Side-Chain Substitutions in a Minibinder Against a Smg Homolog

The target is the protein Smg homolog of a Gammaproteobacteria bacterium, or possibly one domain of it.

Target sequence: MQSQPTVLDTLVYLFDYLVYEKKERPTIAEMHEELGGAGFAQKDIDRAMQWLTHLNHLQESGADIKQLPSTYAVRQFSREEMVKITPEAQNFIRQLVRMGVLDTQLREIVVHKLMGLDEPVIGKLEVNWVVLMALYNRPGQEANTVWLEQALLDAKPHPSLH

Starting binder, 64 residues: MTLRERFEEVKAEAEAGEDPEDYNILMLMVVLEAEREAERTGDPRDIRLYRQARKRFRILFAAR

Modelled complex:
Amino acid sequence: MQSQPTVLDTLVYLFDYLVYEKKERPTIAEMHEELGGAGFAQKDIDRAMQWLTHLNHLQESGADIKQLPSTYAVRQFSREEMVKITPEAQNFIRQLVRMGVLDTQLREIVVHKLMGLDEPVIGKLEVNWVVLMALYNRPGQEANTVWLEQALLDAKPHPSLH
Amino acid sequence: MTLRERFEEVKAEAEAGEDPEDYNILMLMVVLEAEREAERTGDPRDIRLYRQARKRFRILFAAR
Repeated sequence: MQSQPTVLDTLVYLFDYLVYEKKERPTIAEMHEELGGAGFAQKDIDRAMQWLTHLNHLQESGADIKQLPSTYAVRQFSREEMVKITPEAQNFIRQLVRMGVLDTQLREIVVHKLMGLDEPVIGKLEVNWVVLMALYNRPGQEANTVWLEQALLDAKPHPSLH
Repeated sequence: MTLRERFEEVKAEAEAGEDPEDYNILMLMVVLEAEREAERTGDPRDIRLYRQARKRFRILFAAR
């Protein structure tokens, strides 16, 4: 409890909360409230929510991060990526693509968000967490929203959202 | 391959496997697909698969 929580530490707590929230996906404001109630400092909450909001934007906008892959057979990591992302983590990412977990677009989003973490080194564990978050927060979350609405006591979406 | 078959395959591999990182992600994919199918059909069999997959995912997630 002494060290400063990283962006990922805060997100892991939030994701754990979301996994146990069986029926309704919380709004951003509700997530913020949960983290505050759990004792996270406001600045740490803000960093985590910014990271997550950006992930959401990338997934919704079609991830115009990087255009031209060098090849479709094997993704090459840049020098900056190779410095931060360990060989084990790189291999894990390639494995996830081979297994169909990540398509090309989602792979690039995941790599980009990994580079945005404040961990100095990205291992397999960090990849696992970012992929879990990306899958949970993917553009198909309208299905999750409908599920939450149906599961809550006939609760309906609040039109206060745009 | 049916979504039920995929669920059983991931479950069996997770029970035999040594690397939970592969299996929690794979099971989450099953959960999300099962949720979409259950919402689309409303079929009790699809809803049951979703619940089974979600429960299994929580076990794999907690094991981290």

The site is largely helical. Binder helix 2 lies against target F92, L96, M99, N128, L132 and L135, while helix 3 meets target F15, D16, V19 and W129. All structures and effects on binding are computed estimates, presumably reasonable but not measured. Each step mutates the best design so far, called the template.

Step 1. F61E, in helix 3, likely disfavors complex formation strongly. The phenylalanine rests against target F15, D16, V19 and W129, whereas the variant cannot be placed reliably on the target. A negative charge probably suits neither the hydrophobic residues nor the acidic D16. The template keeps F61.

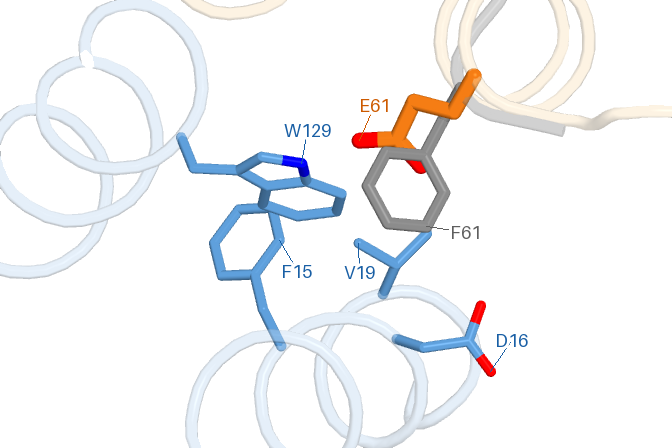
F61E laid onto the earlier pose, with the old side chain gray, the new one orange, and target F15, D16, V19 and W129 blue. These views use one predicted model apiece and draw its polar contacts as dashes; the description keeps to bonds found in a majority of the models.

Step 2. If I25F is applied to helix 2, predicted binding goes down sharply. Isoleucine nestles among target F92, L96, V101, N128, V131 and L132. The variant has no dependable bound arrangement, perhaps because the ring is too bulky for this pocket. I25 stays.

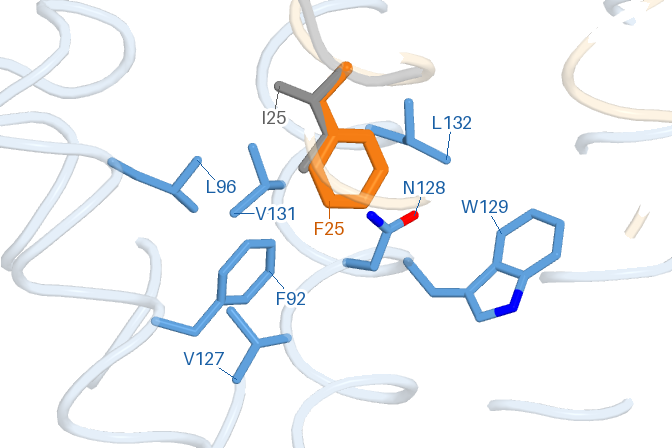
I25F laid onto the earlier pose, among target F92, L96, N128, V131 and L132.

Step 3. When it comes to F61M, modelled binding gets better. Methionine keeps target F15 and W129, leaves D16 and V19, and reaches L132, while binder F57 gains contact with target F15. A flexible, uncharged chain may fit more easily than a ring. This variant becomes the template.

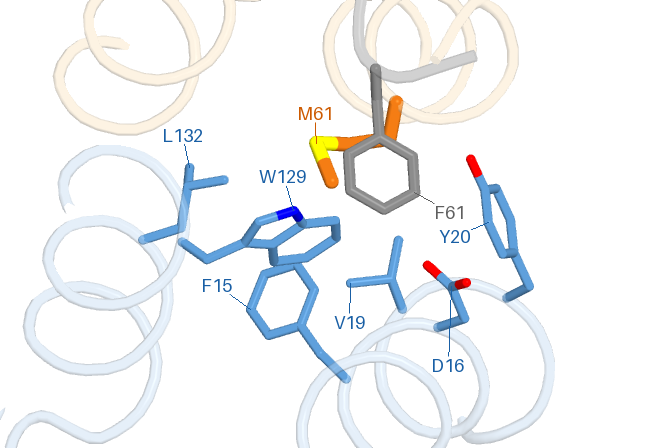
F61M with target F15, D16, V19, W129 and L132.

Step 4. Predicted affinity after R58D, in helix 3, is essentially unchanged. Packing and a backbone hydrogen bond with target Y20 give way to a glancing contact with target V19, suggesting that the arginine contributes little here. The mutation is not kept.

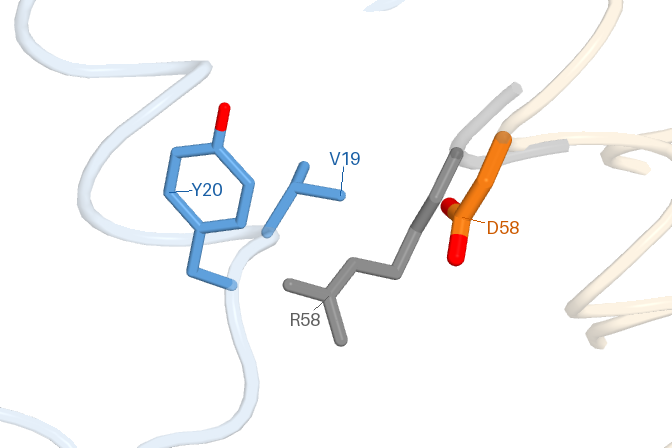
R58D with target V19 and Y20.

Step 5. The computed effect of L28F, in helix 2, on binding is positive. Leucine touches target L132 and L135; phenylalanine keeps both and adds F15 and Y136 as the binder shifts. The larger ring appears to fill space between these hydrophobic residues. F28 enters the template.

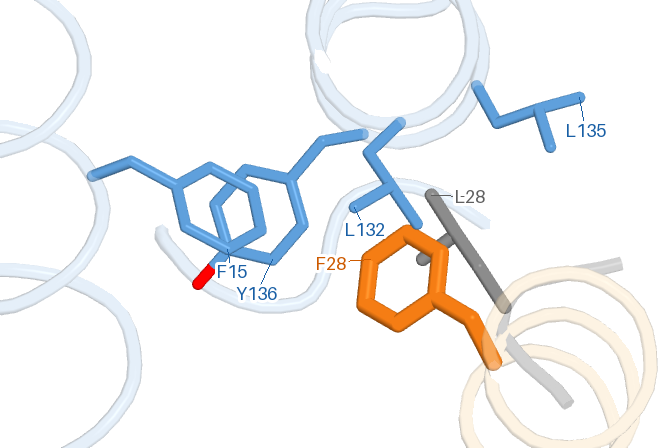
L28F with target F15, L132, L135 and Y136.

Step 6. N24L, in helix 2, likely disfavors complex formation by a wide margin. Asparagine hydrogen-bonds to target N128, whereas leucine only grazes N128 and L132. Binder R64 also loses its bond to N128, so the target amide may be left short of polar partners. N24 is retained.

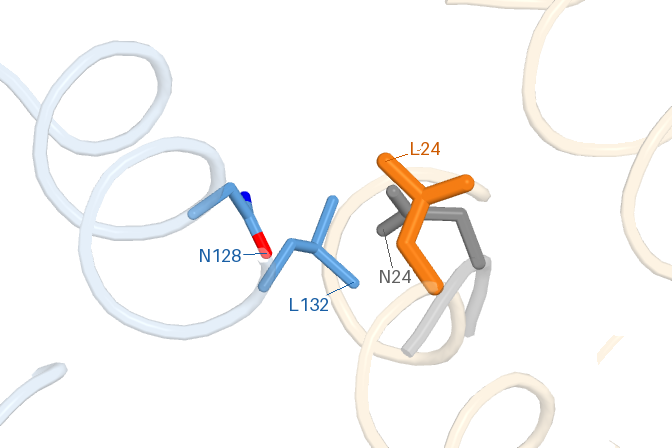
N24L with target N128 and L132.

Step 7. If E21I is applied to helix 2, binding is expected to stay about flat. The salt bridge to target K124 disappears, but isoleucine lies against target K124, L125 and N128, and the backbone hydrogen bond to N128 survives. Added packing may offset the lost charge pair. The template is unchanged.

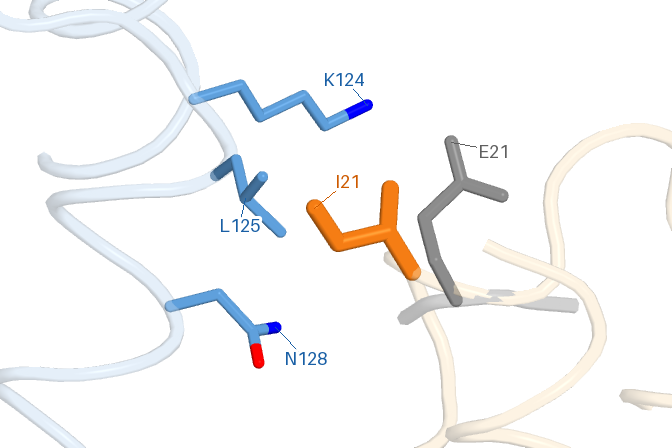
E21I with target K124, L125 and N128.

Step 8. With F57E, in helix 3, predicted binding gets much worse. The ring's contacts with target F15 and L132 are replaced by a hydrogen bond to target Y20. The binder moves, and its I25 also loses target L132. The polar bond seems a poor exchange for hydrophobic packing. F57 stays.

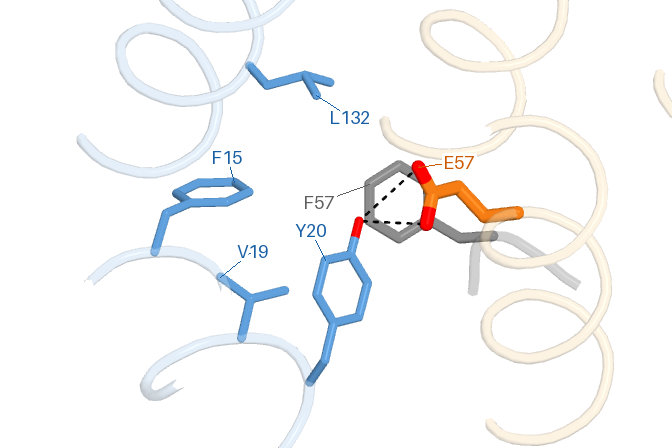
F57E with target F15, V19, Y20 and L132.

Step 9. Modelled affinity after D22L, in helix 2, is improved. Aspartate pairs with target K124; leucine instead settles against target F92 and M99 in an altered pose. Covering this nonpolar patch apparently outweighs losing both the salt bridge and the hydrogen bonds from binder N24 and R64 to target N128. L22 is carried forward.

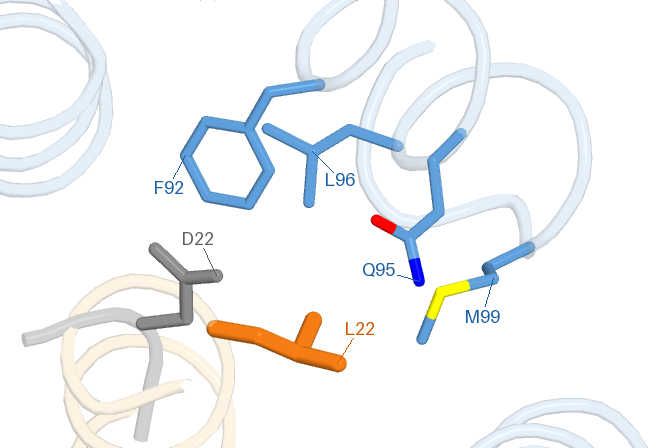
D22L with target F92, Q95, L96 and M99, the old binder laid onto the new pose.

Step 10. The predicted effect of the reversion F28L on binding is negative. Phenylalanine now spans target F15, V19, L132, L135 and Y136, of which leucine reaches only L132 and Y136. This supports the space-filling interpretation of step 5. The template keeps F28.

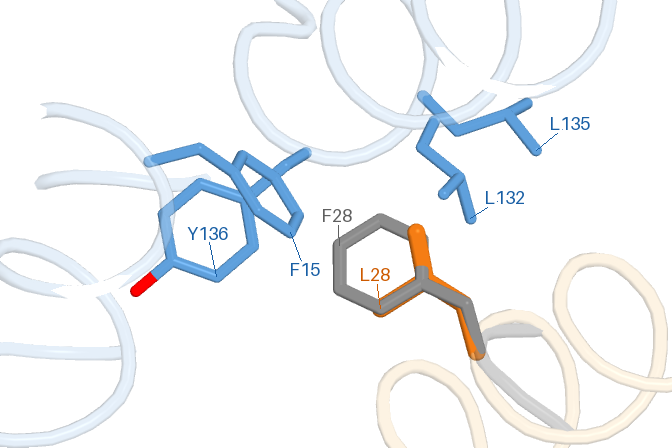
F28L with target F15, L132, L135 and Y136, the old binder laid onto the new pose.

Step 11. R54P, in helix 3, likely disfavors complex formation severely. Proline still touches target Y20 but loses the arginine's hydrogen bonds to target V19 and Y20. Lacking a backbone NH, proline may also distort the helix, consistent with the shifted pose and binder F57 leaving target F15 and L132. R54 remains.

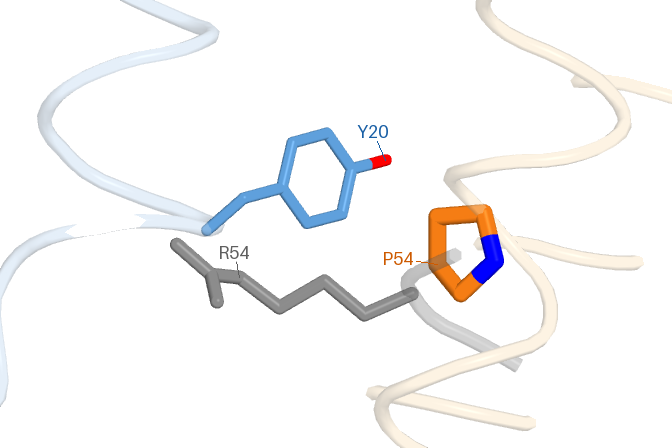
R54P with target Y20, the old binder laid onto the new pose.

Step 12. If E33I is applied to helix 2, computed binding falls steeply. Glutamate has no consistent target partner, while isoleucine meets target L148. The binder moves and its I25 loses target N128 and L132. The new contact may encourage a poorer pose, though the contacts hardly explain so large a loss. E33 stays.

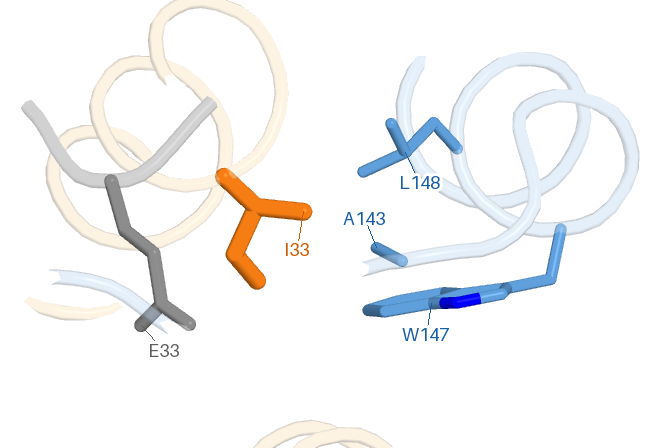
E33I with target A143, W147 and L148, the old binder laid onto the new pose.

Step 13. As for M61Q, predicted binding gets better. Packing against target W129 and L132 is exchanged for a hydrogen bond to target Y20. In the adjusted pose, binder N24 and R64 regain their bonds to target N128. The neutral amide plausibly offers hydrogen bonding without glutamate's charge penalty. Q61 joins the template.

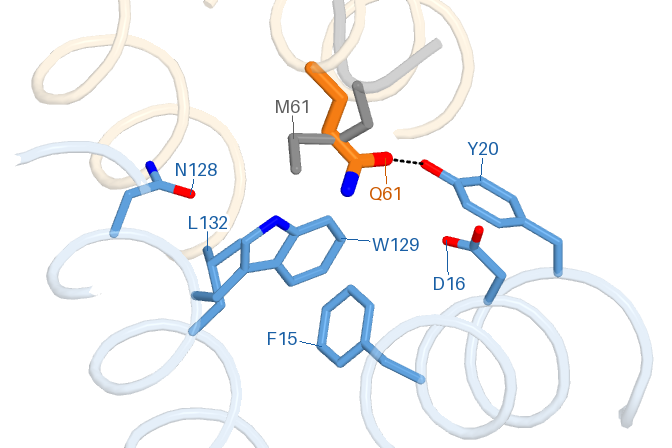
M61Q with target Y20, N128, W129 and L132.

Step 14. Expected affinity after F28M is greatly reduced. Methionine keeps target F15, L132 and Y136 but loses V19 and L135, and the binder repositions. A slender, flexible chain presumably cannot replace the broad face of the ring. F28 is retained.

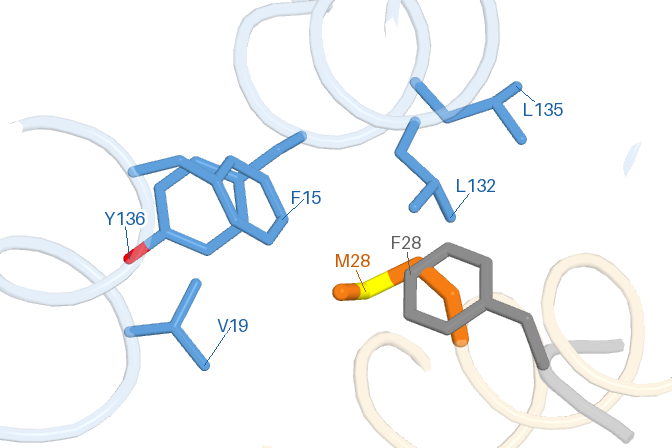
F28M with target F15, V19, L132, L135 and Y136.

Step 15. The modelled effect of R54K on binding is roughly neutral. Lysine still lies against target Y20, without arginine's hydrogen bond to its backbone. That bond therefore seems dispensable, which points toward helix distortion as the cost of proline. The template keeps R54.

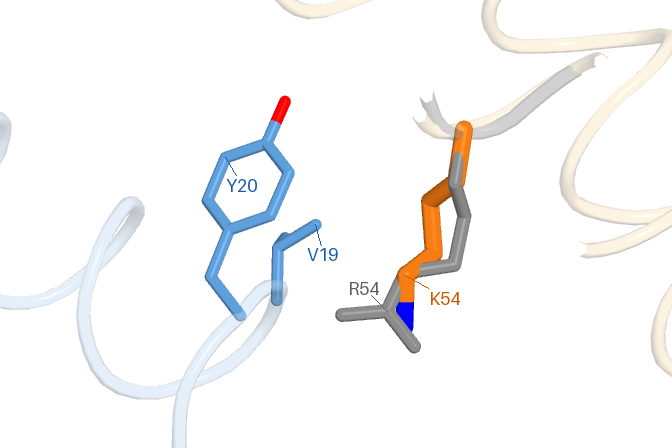
R54K with target V19 and Y20, the old binder laid onto the new pose.

Step 16. F57L likely disfavors complex formation. Phenylalanine touches target F15, Y20 and L132, but leucine, in a shifted pose, holds only Y20. Binder R58 gains a salt bridge to target D16, apparently too little to compensate. Reach as well as hydrophobicity seems to matter here. F57 stays.

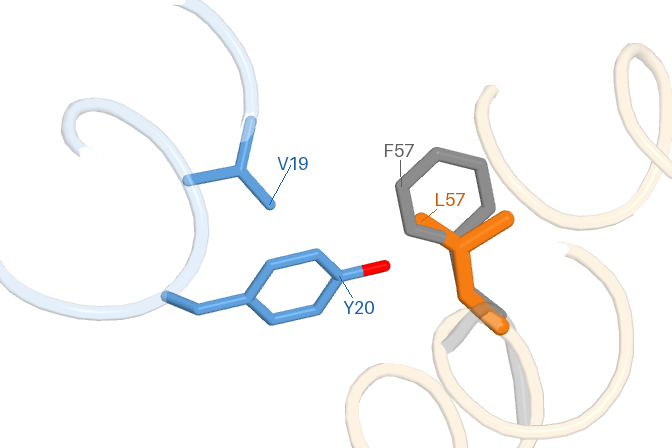
F57L with target V19 and Y20, the old binder laid onto the new pose.

Step 17. If R64L is applied to the binder's C-terminus, predicted binding stays about level. Arginine contacts target L125, N128 and W129 and hydrogen-bonds to N128; leucine keeps only L125. As the pose changes, binder Q61 trades its bond to target Y20 for packing against target W129, which may compensate. The mutation is not adopted.

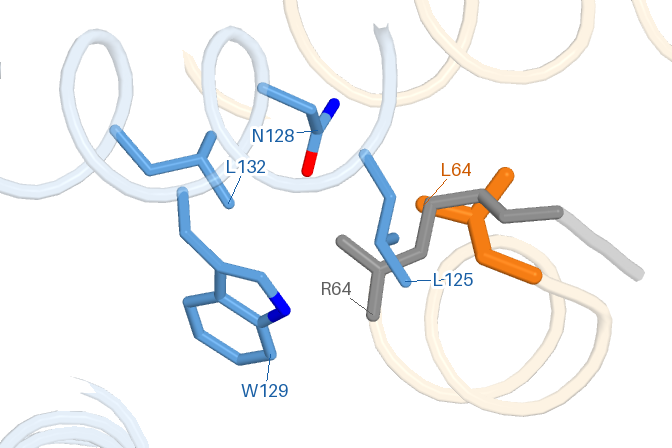
R64L with target L125, N128, W129 and L132.

The best design overall is the template from step 13. It carries D22L, L28F and F61Q, and is predicted to bind far better than the start, with a confidently modelled interface.

Final sequence: MTLRERFEEVKAEAEAGEDPELYNILMFMVVLEAEREAERTGDPRDIRLYRQARKRFRILQAAR

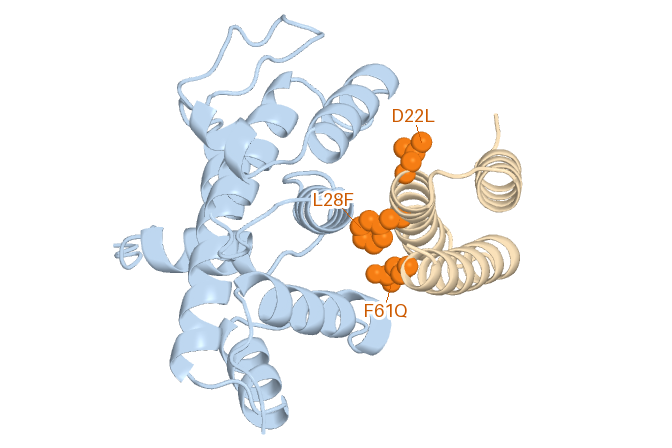
The final complex, with the target pale blue, the binder pale orange and side chains that differ from the start as orange spheres.

The predictions favor a hydrophobic face on binder helix 2: leucine at 22 against target F92 and M99, isoleucine at 25 against target F92, L96 and V131, and phenylalanine at 28 across target F15, V19, L132, L135 and Y136. Phenylalanine at 57 extends this packing from helix 3. Beside this core, they favor neutral amides, with asparagine at 24 bonding to target N128 and glutamine at 61 to target Y20.

Binder positions 21, 58 and 64 each tolerate the one replacement tried, and 54 accepts lysine as well as arginine. The predictions disfavor glutamate at 57 or 61, a bulky ring at 25, smaller substitutes for the rings at 28 and 57, aliphatic replacements for the polar residues at 24 and 33, and proline at 54.